Nanobody edits against a Bacillales family 2 glycosyltransferase

An exposed aspartate sits on a helix of the target, a glycosyltransferase family 2 protein from Bacillales. A glutamate lies about one turn before it, and nearby loops offer a nonpolar patch of isoleucine, leucine and proline. The binder is a 113-residue nanobody, numbered sequentially along its chain rather than by an antibody scheme. All structures and outcomes here come from computation, not experiment.

Target sequence: MKVSVITAVFNGEAYIQEAIDSILGQTYTDLEYIIVNDGSTDKTREILDRIQDPRVKVIHLPENQGAARCMNLAASHATGEWIAVQDADDISLPRRLELQVEHIRKNPKLVLVGSKIDCISGDEGGN

Starting design: EVQLVESGGGVVQPGGSLRLSCVASRIILSNHIMAWYRQTPGNQRDWLATILRSGRTFYADSVKGRFTVSRDNAKNTVYLQMNSLRPEDTALYYCRDLIGNYWGQGTLVTVSS

A model of the two together, with the target as the first chain:
Amino acid sequence: MKVSVITAVFNGEAYIQEAIDSILGQTYTDLEYIIVNDGSTDKTREILDRIQDPRVKVIHLPENQGAARCMNLAASHATGEWIAVQDADDISLPRRLELQVEHIRKNPKLVLVGSKIDCISGDEGGN
Amino acid sequence: EVQLVESGGGVVQPGGSLRLSCVASRIILSNHIMAWYRQTPGNQRDWLATILRSGRTFYADSVKGRFTVSRDNAKNTVYLQMNSLRPEDTALYYCRDLIGNYWGQGTLVTVSS
Repeated sequence: MKVSVITAVFNGEAYIQEAIDSILGQTYTDLEYIIVNDGSTDKTREILDRIQDPRVKVIHLPENQGAARCMNLAASHATGEWIAVQDADDISLPRRLELQVEHIRKNPKLVLVGSKIDCISGDEGGN
Repeated sequence: EVQLVESGGGVVQPGGSLRLSCVASRIILSNHIMAWYRQTPGNQRDWLATILRSGRTFYADSVKGRFTVSRDNAKNTVYLQMNSLRPEDTALYYCRDLIGNYWGQGTLVTVSS
């Protein structure tokens, strides 16, 4: 089961590298990671351009469009069965996606209602 | 090809300590995210610890406070310091590169009287 992780970032040079690493370091490895750079004016672009992981897709916008538009854009590129949100200034615990996938598989009601809806909290890892 | 080689396993009494090493070739560990796992016969590999590129570390509850993961970038090596070892820590220990999804061959740790 492929999971699409999505992040929107604006001027995140202080925190975006560690947020990315927390997703790339997940114990659940069947993921794609779509990052929208919302027209950052700091070193965010350079950090994103140095990522060398084939699971990552970066989309650079020329100017700030706002978080909602960026998240919709990231979601439109998603090919996974589930979408997980990763805030640019937060860190996911190593087993976040593994446990979330486990929960989804054990809850048939989520399958019956679910589509590409993130029915797991996207603001913290590990729970 | 990428190789991860674990060492430092052995037989130790309960309450003892061991330091495991994982030496990497053909990757620069400072650009990678490394983890330790262990496996007992008939079971899945259990995650123990992760070290991010920043040096931030995370631990499974079963080993928190007893095990410490660290990295020496000059030696291209990641370590697992294991203290206060218990018989239930007996397992085959693996390091894993989470970026490239490579595993080492494992090093055996036996904790017995």

In the starting model, the binder's CDR2 loop spans target Glu18, Asp21 and the patch of Ile91, Leu93 and Pro94. CDR1 and CDR3 meet the helix end around target Leu24 and Gly25, while the binder's framework Trp47 rests on target Thr27, Pro94 and Arg95. Each trial edits the running best, initially the starting design, and is compared with it. Edited residues always belong to the binder.

1. What happens with methionine in place of Phe58 and aspartate in place of Arg96? Phe58, in CDR2, covers the target's nonpolar patch, while Arg96, in CDR3, grazes target Thr27 and Thr29. Result: The variant ranks far worse. It has no reliable pose, and the lost ring cannot be separated from the charge reversal as a cause.

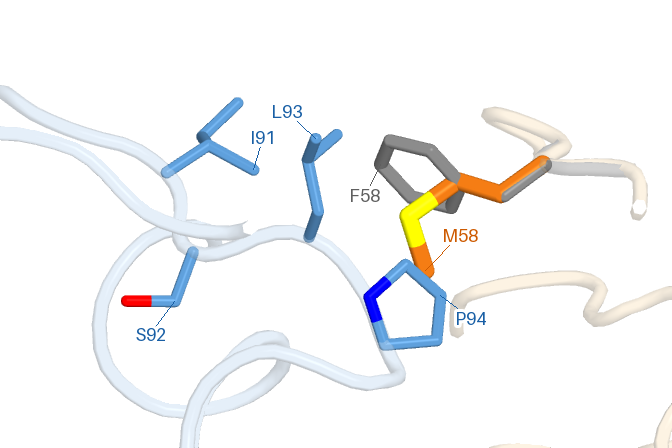
Methionine (orange) in place of Phe58 (gray), overlaid on the earlier pose, with target Ile91, Leu93 and Pro94 in blue. Here and below, any dashes link polar atoms that lie close in one sampled model; a bond that most other predictions lack is treated as absent in the text.

2. What does arginine in place of Thr50 do? This CDR2 threonine only brushes target Pro94. Result: The predicted effect is strongly negative. The binder cannot be placed with confidence, perhaps because a long, charged side chain does not fit beside the proline.

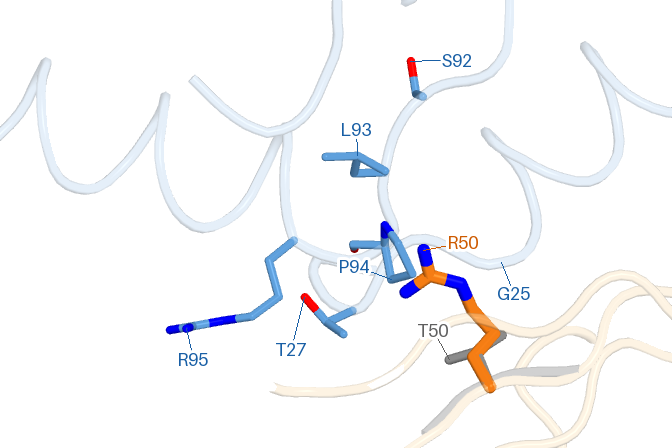
Arginine in place of Thr50, overlaid on the earlier pose near target Thr27, Pro94 and Arg95.

3. How does the design fare with arginine in place of both Leu52 and Ser54? In CDR2, Leu52 lies against target Asp21, and Ser54 touches and hydrogen-bonds to target Glu18. Result: It is a far poorer predicted binder. No dependable pose emerges, so adding positive charge near these acids does not seem to be enough.

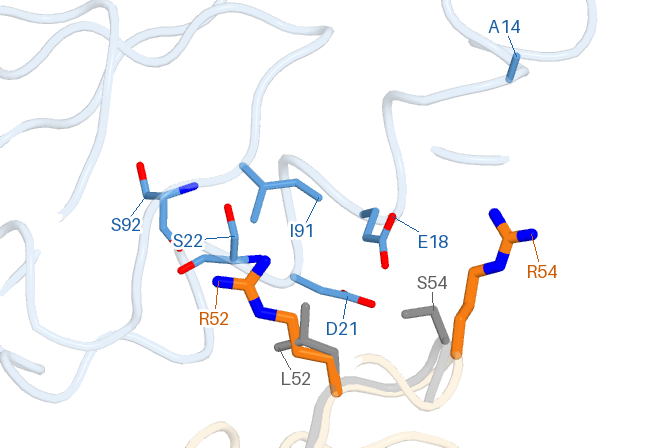
Arginines in place of Leu52 and Ser54, overlaid on the earlier pose near target Glu18 and Asp21.

4. What about glutamate in place of Leu52? The leucine rests on target Asp21. Result: This variant is expected to be a much weaker binder. Its position is uncertain, but repulsion from target Asp21 and loss of the leucine's nonpolar surface may both contribute.

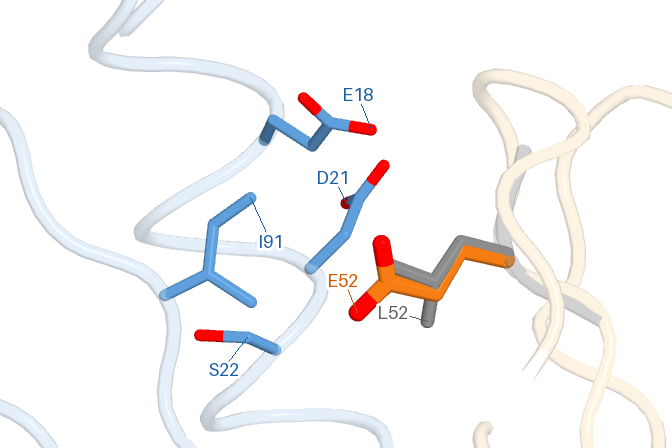
Glutamate in place of Leu52, overlaid on the earlier pose near target Glu18, Asp21 and Ile91.

5. What follows from leucine in place of Arg53? This CDR2 arginine lies against target Asp21 and forms a salt bridge with it. Result: The design ranks far worse. The model finds no convincing arrangement, probably because leucine cannot pair with the carboxylate.

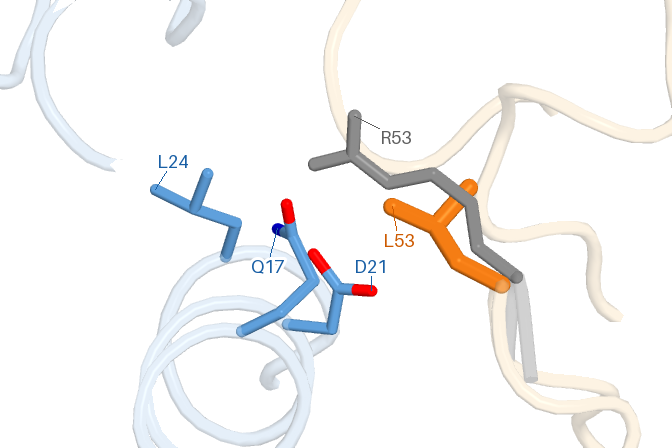
Leucine in place of Arg53, overlaid on the earlier pose near target Gln17, Asp21 and Leu24.

6. What is the effect of phenylalanine in place of Thr50 with arginine in place of Ser54? Thr50 skims target Pro94, and Ser54 hydrogen-bonds to target Glu18. Result: The pair makes a much poorer predicted binder. There is no trustworthy pose. Both edits add bulk, so crowding at either position is plausible.

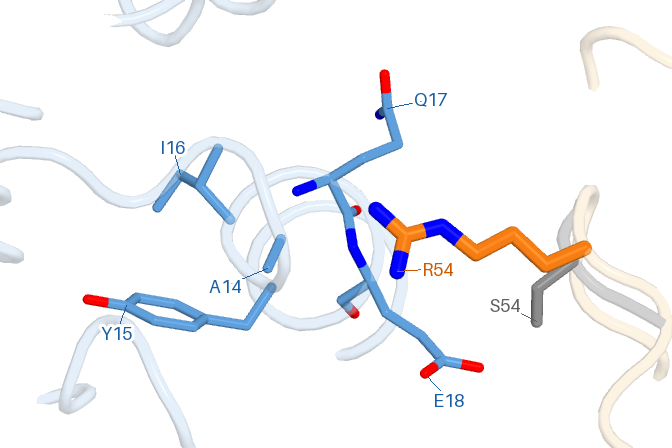
Arginine in place of Ser54, overlaid on the earlier pose near target Ala14, Gln17 and Glu18.

7. How does arginine in place of Phe58 compare? The ring sits on target Ile91, Leu93 and Pro94. Result: A much weaker binder is expected. The complex is not reliably modelled, likely because a charged group is a poor substitute for a ring on this nonpolar patch.

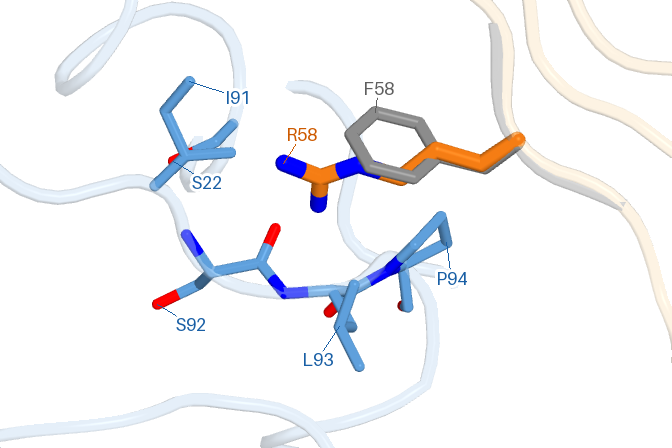
Arginine in place of Phe58, overlaid on the earlier pose near target Ile91, Leu93 and Pro94.

8. What does proline in place of Ser54 change? The serine touches target Glu18 and hydrogen-bonds to it. Result: The predicted effect is negative. Proline keeps the touch but loses the hydrogen bond. Binder Arg56 also stops packing against Glu18, although binder Arg53 gains a backbone hydrogen bond with target Asp21. The looser hold on Glu18 is the likely cost, since proline has no hydrogen bond donor.

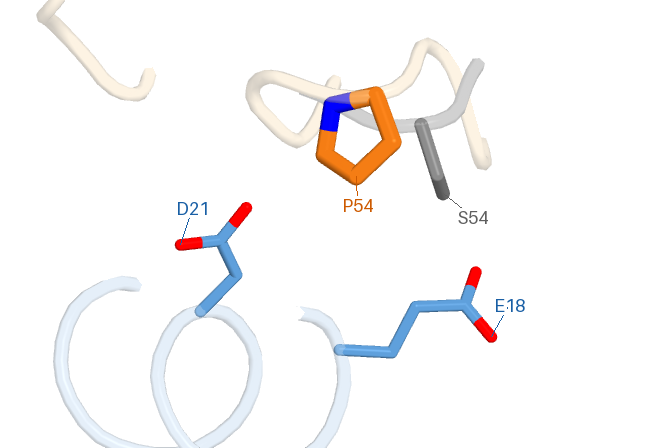
Proline in place of Ser54, with target Glu18 and Asp21.

9. What happens with threonine in place of Ile33 and tyrosine in place of Phe58? Ile33, in CDR1, contacts target Asp21, Leu24 and Gly25, and Phe58 covers the nonpolar patch. Result: The variant ranks far worse. Its pose is unresolved. Each edit brings a hydroxyl into a packed position, and either could be responsible.

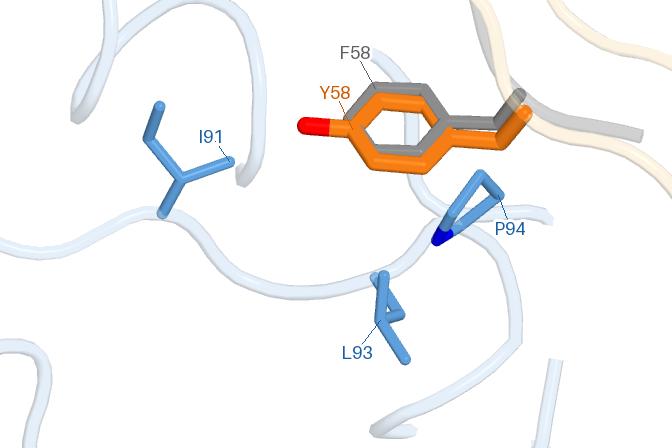
Tyrosine in place of Phe58, with target Ile91, Leu93 and Pro94.

10. What does arginine in place of Leu52 do alone? The leucine contacts target Asp21. Result: This is a far poorer predicted binder. No reliable pose is found. Since both charges fare badly here, the position probably depends on leucine's shape and nonpolar character.

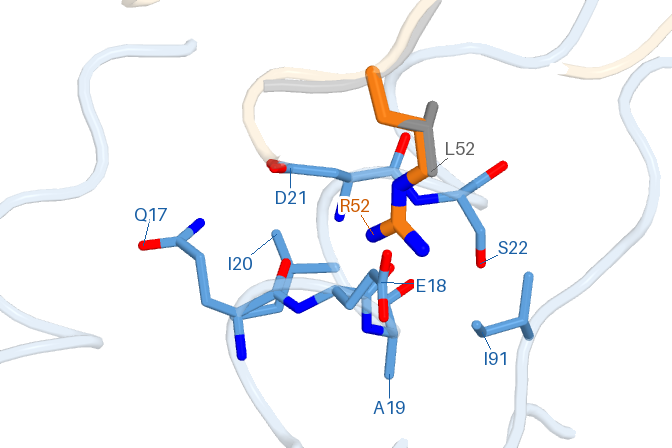
Arginine in place of Leu52, overlaid on the earlier pose near target Glu18, Asp21 and Ser22.

11. How does phenylalanine in place of Arg56 fare? This CDR2 arginine lies along target Glu18 and Ile91 and forms a salt bridge with Glu18. Result: The predicted effect is large and negative. The binder's placement becomes uncertain. A ring might cover Ile91 but cannot pair with Glu18, which suggests that the charge matters.

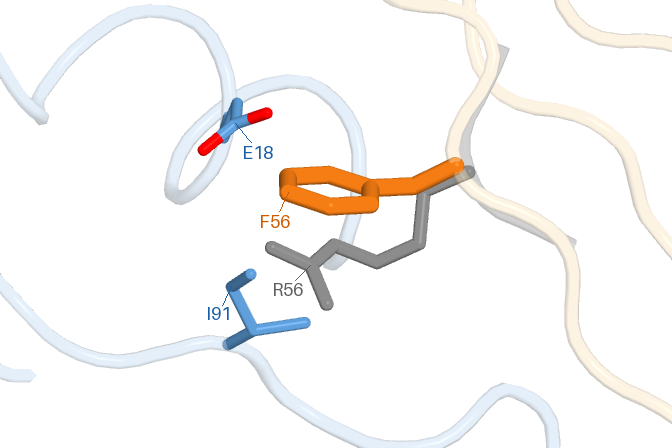
Phenylalanine in place of Arg56, with target Glu18 and Ile91.

12. What about glycine in place of Leu52? The leucine's side chain leans on target Asp21. Result: The design ranks far worse. It yields no dependable pose. Glycine removes the side chain and frees the backbone, so it may leave a gap or loosen CDR2.

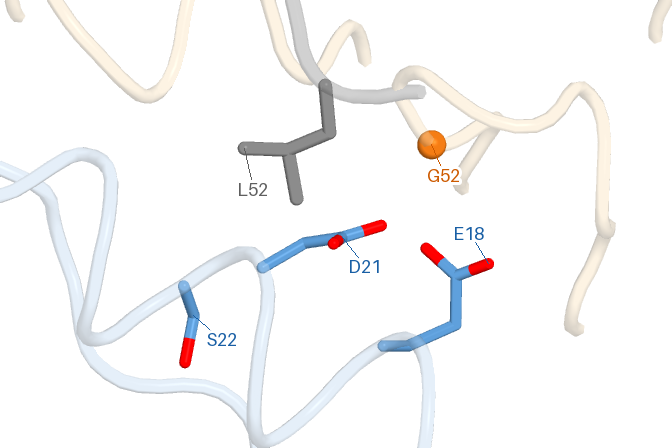
Glycine in place of Leu52, with target Glu18, Asp21 and Ser22.

13. What comes of tyrosine in place of Arg53 with threonine in place of Ser54? Arg53 pairs with target Asp21, and Ser54 hydrogen-bonds to target Glu18. Result: The variant is expected to be a much weaker binder. Its contacts cannot be read with confidence. Losing the salt bridge would fit trial 5, though the threonine may contribute.

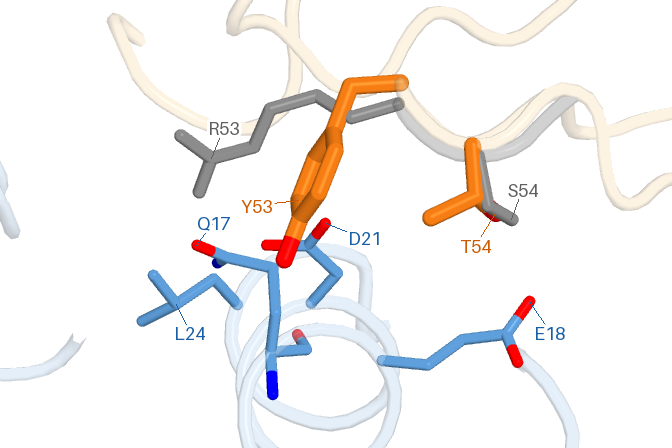
Tyrosine in place of Arg53 and threonine in place of Ser54, overlaid on the earlier pose near target Glu18 and Asp21.

14. What happens with asparagine in place of Ser54 and phenylalanine in place of Tyr59? Ser54 touches and hydrogen-bonds to target Glu18, while Tyr59, also in CDR2, has no consistent target contact. Result: The variant ranks better and becomes the running best, with both edits carried forward. Asn54 keeps the hydrogen bond without the packing, and Phe59 makes no lasting contact. Binder Leu52 and Arg56 lose their packing against target Asp21 and Glu18, respectively. These contacts do not explain the gain, and neither edit can be credited alone.

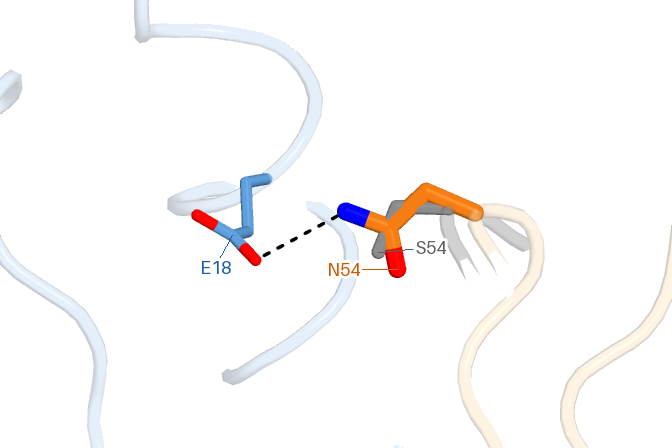
Asparagine in place of Ser54, with target Glu18.

15. What does tyrosine in place of Phe58 do alone? The phenylalanine contacts target Ile91, Leu93 and Pro94. Result: It gives a poorer predicted binder. Tyrosine stays on Leu93 and Pro94 but loses Ile91, possibly because the ring shifts to accommodate its hydroxyl. Every replacement tried here is consistent with a preference for a plain aromatic ring.

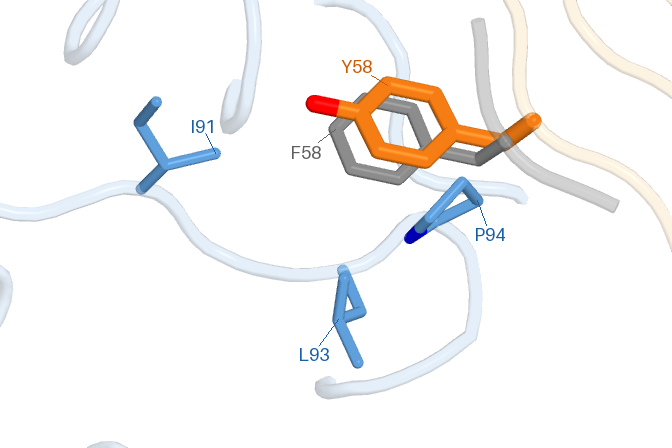
Tyrosine in place of Phe58, with target Ile91, Leu93 and Pro94.

16. How do arginine in place of His32 and asparagine in place of Leu98 fare together? His32, in CDR1, has no regular target contact, and Leu98, in CDR3, rests on target Gly25. Result: The design ranks about the same, and neither edit is kept. Arg32 gains no steady contact, while Asn98 still touches Gly25 and hydrogen-bonds to the backbone of target Gly25 and Gln26. Binder Leu52 regains target Asp21. However, binder Thr50 and Ile99 lose their packing against target Pro94 and Leu24, respectively, and binder Arg96 loses a hydrogen bond to the backbone of target Thr27. The gains and losses may cancel.

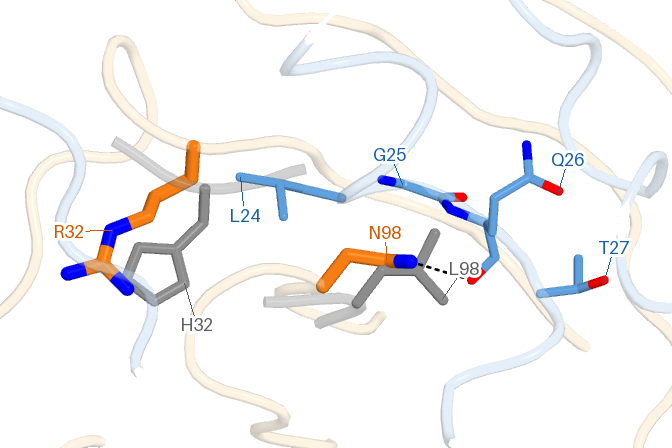
Asparagine in place of Leu98 and arginine in place of His32, with target Leu24 through Thr27.

17. What about methionine in place of Leu98? The leucine lies against target Gly25. Result: The predicted effect is strongly positive, and Met98 joins the running best. Methionine also lies against Gly25, while binder Thr50 loses its packing with target Pro94 and binder Arg96 its hydrogen bond to the target's Thr27 backbone. A flexible, unbranched chain may fit the helix end more closely, but the contacts alone do not explain so large a gain.

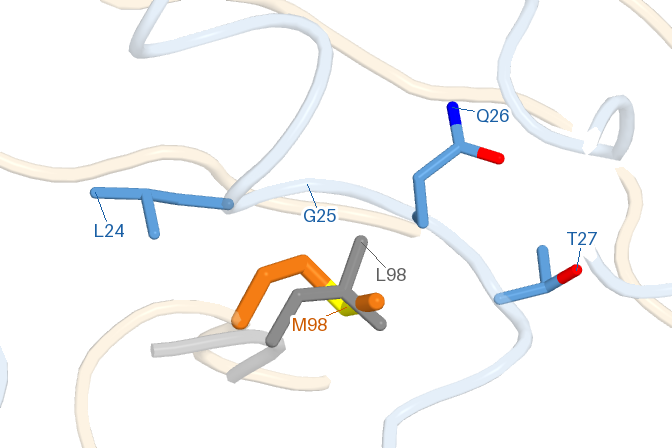
Methionine in place of Leu98, with target Leu24 through Thr27.

18. What follows from valine in place of Ile33 and lysine in place of Ile99? Ile33 touches target Asp21, Leu24 and Gly25, and Ile99, in CDR3, also meets Leu24. Result: A much weaker binder is expected. The model gives no reliable pose. Shortening one side chain and charging the other may strip nonpolar cover from Leu24, but their separate effects are unknown.

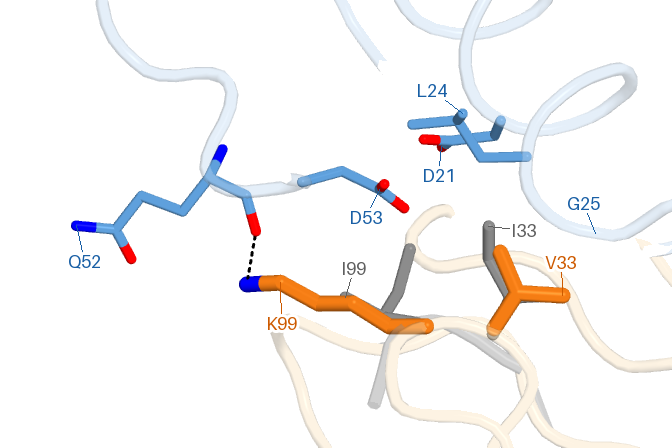
Lysine in place of Ile99 and valine in place of Ile33, with target Asp21, Leu24 and Gly25.

19. What does methionine in place of Ile99 do? The isoleucine sits against target Leu24. Result: The variant is a better predicted binder and becomes the running best. Met99 only grazes target Leu24, Gln52, Asp53 and Arg55, and binder Arg53 loses its packing against target Asp21 while keeping the salt bridge. Flexibility may help at this edge of the site, though these light contacts do not clearly account for the gain.

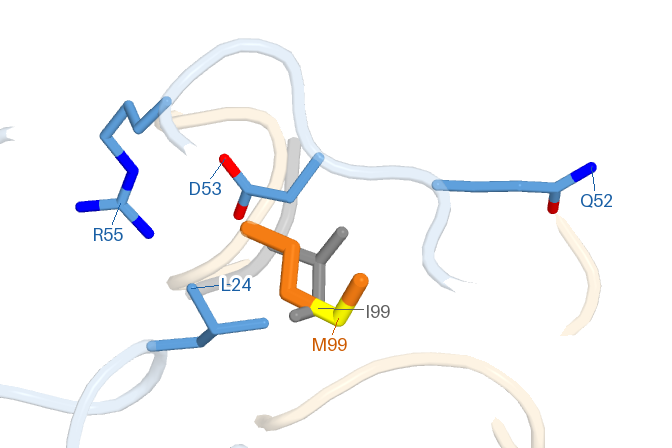
Methionine in place of Ile99, with target Leu24, Gln52, Asp53 and Arg55.

The overall best is the design from trial 19, carrying Asn54, Phe59, Met98 and Met99. It ranks far better than the starting design, and its interface is predicted with confidence.

Final design: EVQLVESGGGVVQPGGSLRLSCVASRIILSNHIMAWYRQTPGNQRDWLATILRNGRTFFADSVKGRFTVSRDNAKNTVYLQMNSLRPEDTALYYCRDMMGNYWGQGTLVTVSS

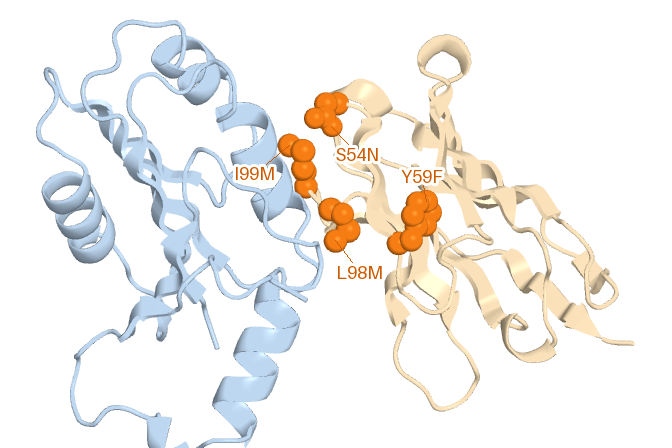
The whole final complex, with the target pale blue, the binder pale orange and the side chains that differ from the start as orange spheres.

Against this target, the predictions favor specific partners for the helix acids. Binder Arg53 forms a salt bridge with target Asp21, and binder Arg56 forms one with target Glu18 while lying on target Ile91. Binder position 54 appears to suit a compact hydrogen bond donor for Glu18. The best design has asparagine there, although it is tested only together with Phe59.

Around these polar contacts, the predictions favor nonpolar packing. Binder Phe58 covers target Ile91, Leu93 and Pro94, and binder Leu52 again meets target Asp21 in the final model. Methionine is favored at binder position 98, over target Gly25, and by a smaller margin at position 99. Binder Ile33 on the helix and Trp47 on the loops complete the interface, though Ile33 is never edited alone and Trp47 is untested.

The predictions disfavor replacing either salt-bridging arginine, putting a charge or glycine at binder position 52, proline at 54, arginine at 50, or arginine or tyrosine at 58. Although the target helix is acidic, no variant with an added arginine ranks better, so positive charge seems useful only where it is placed to pair with an acid.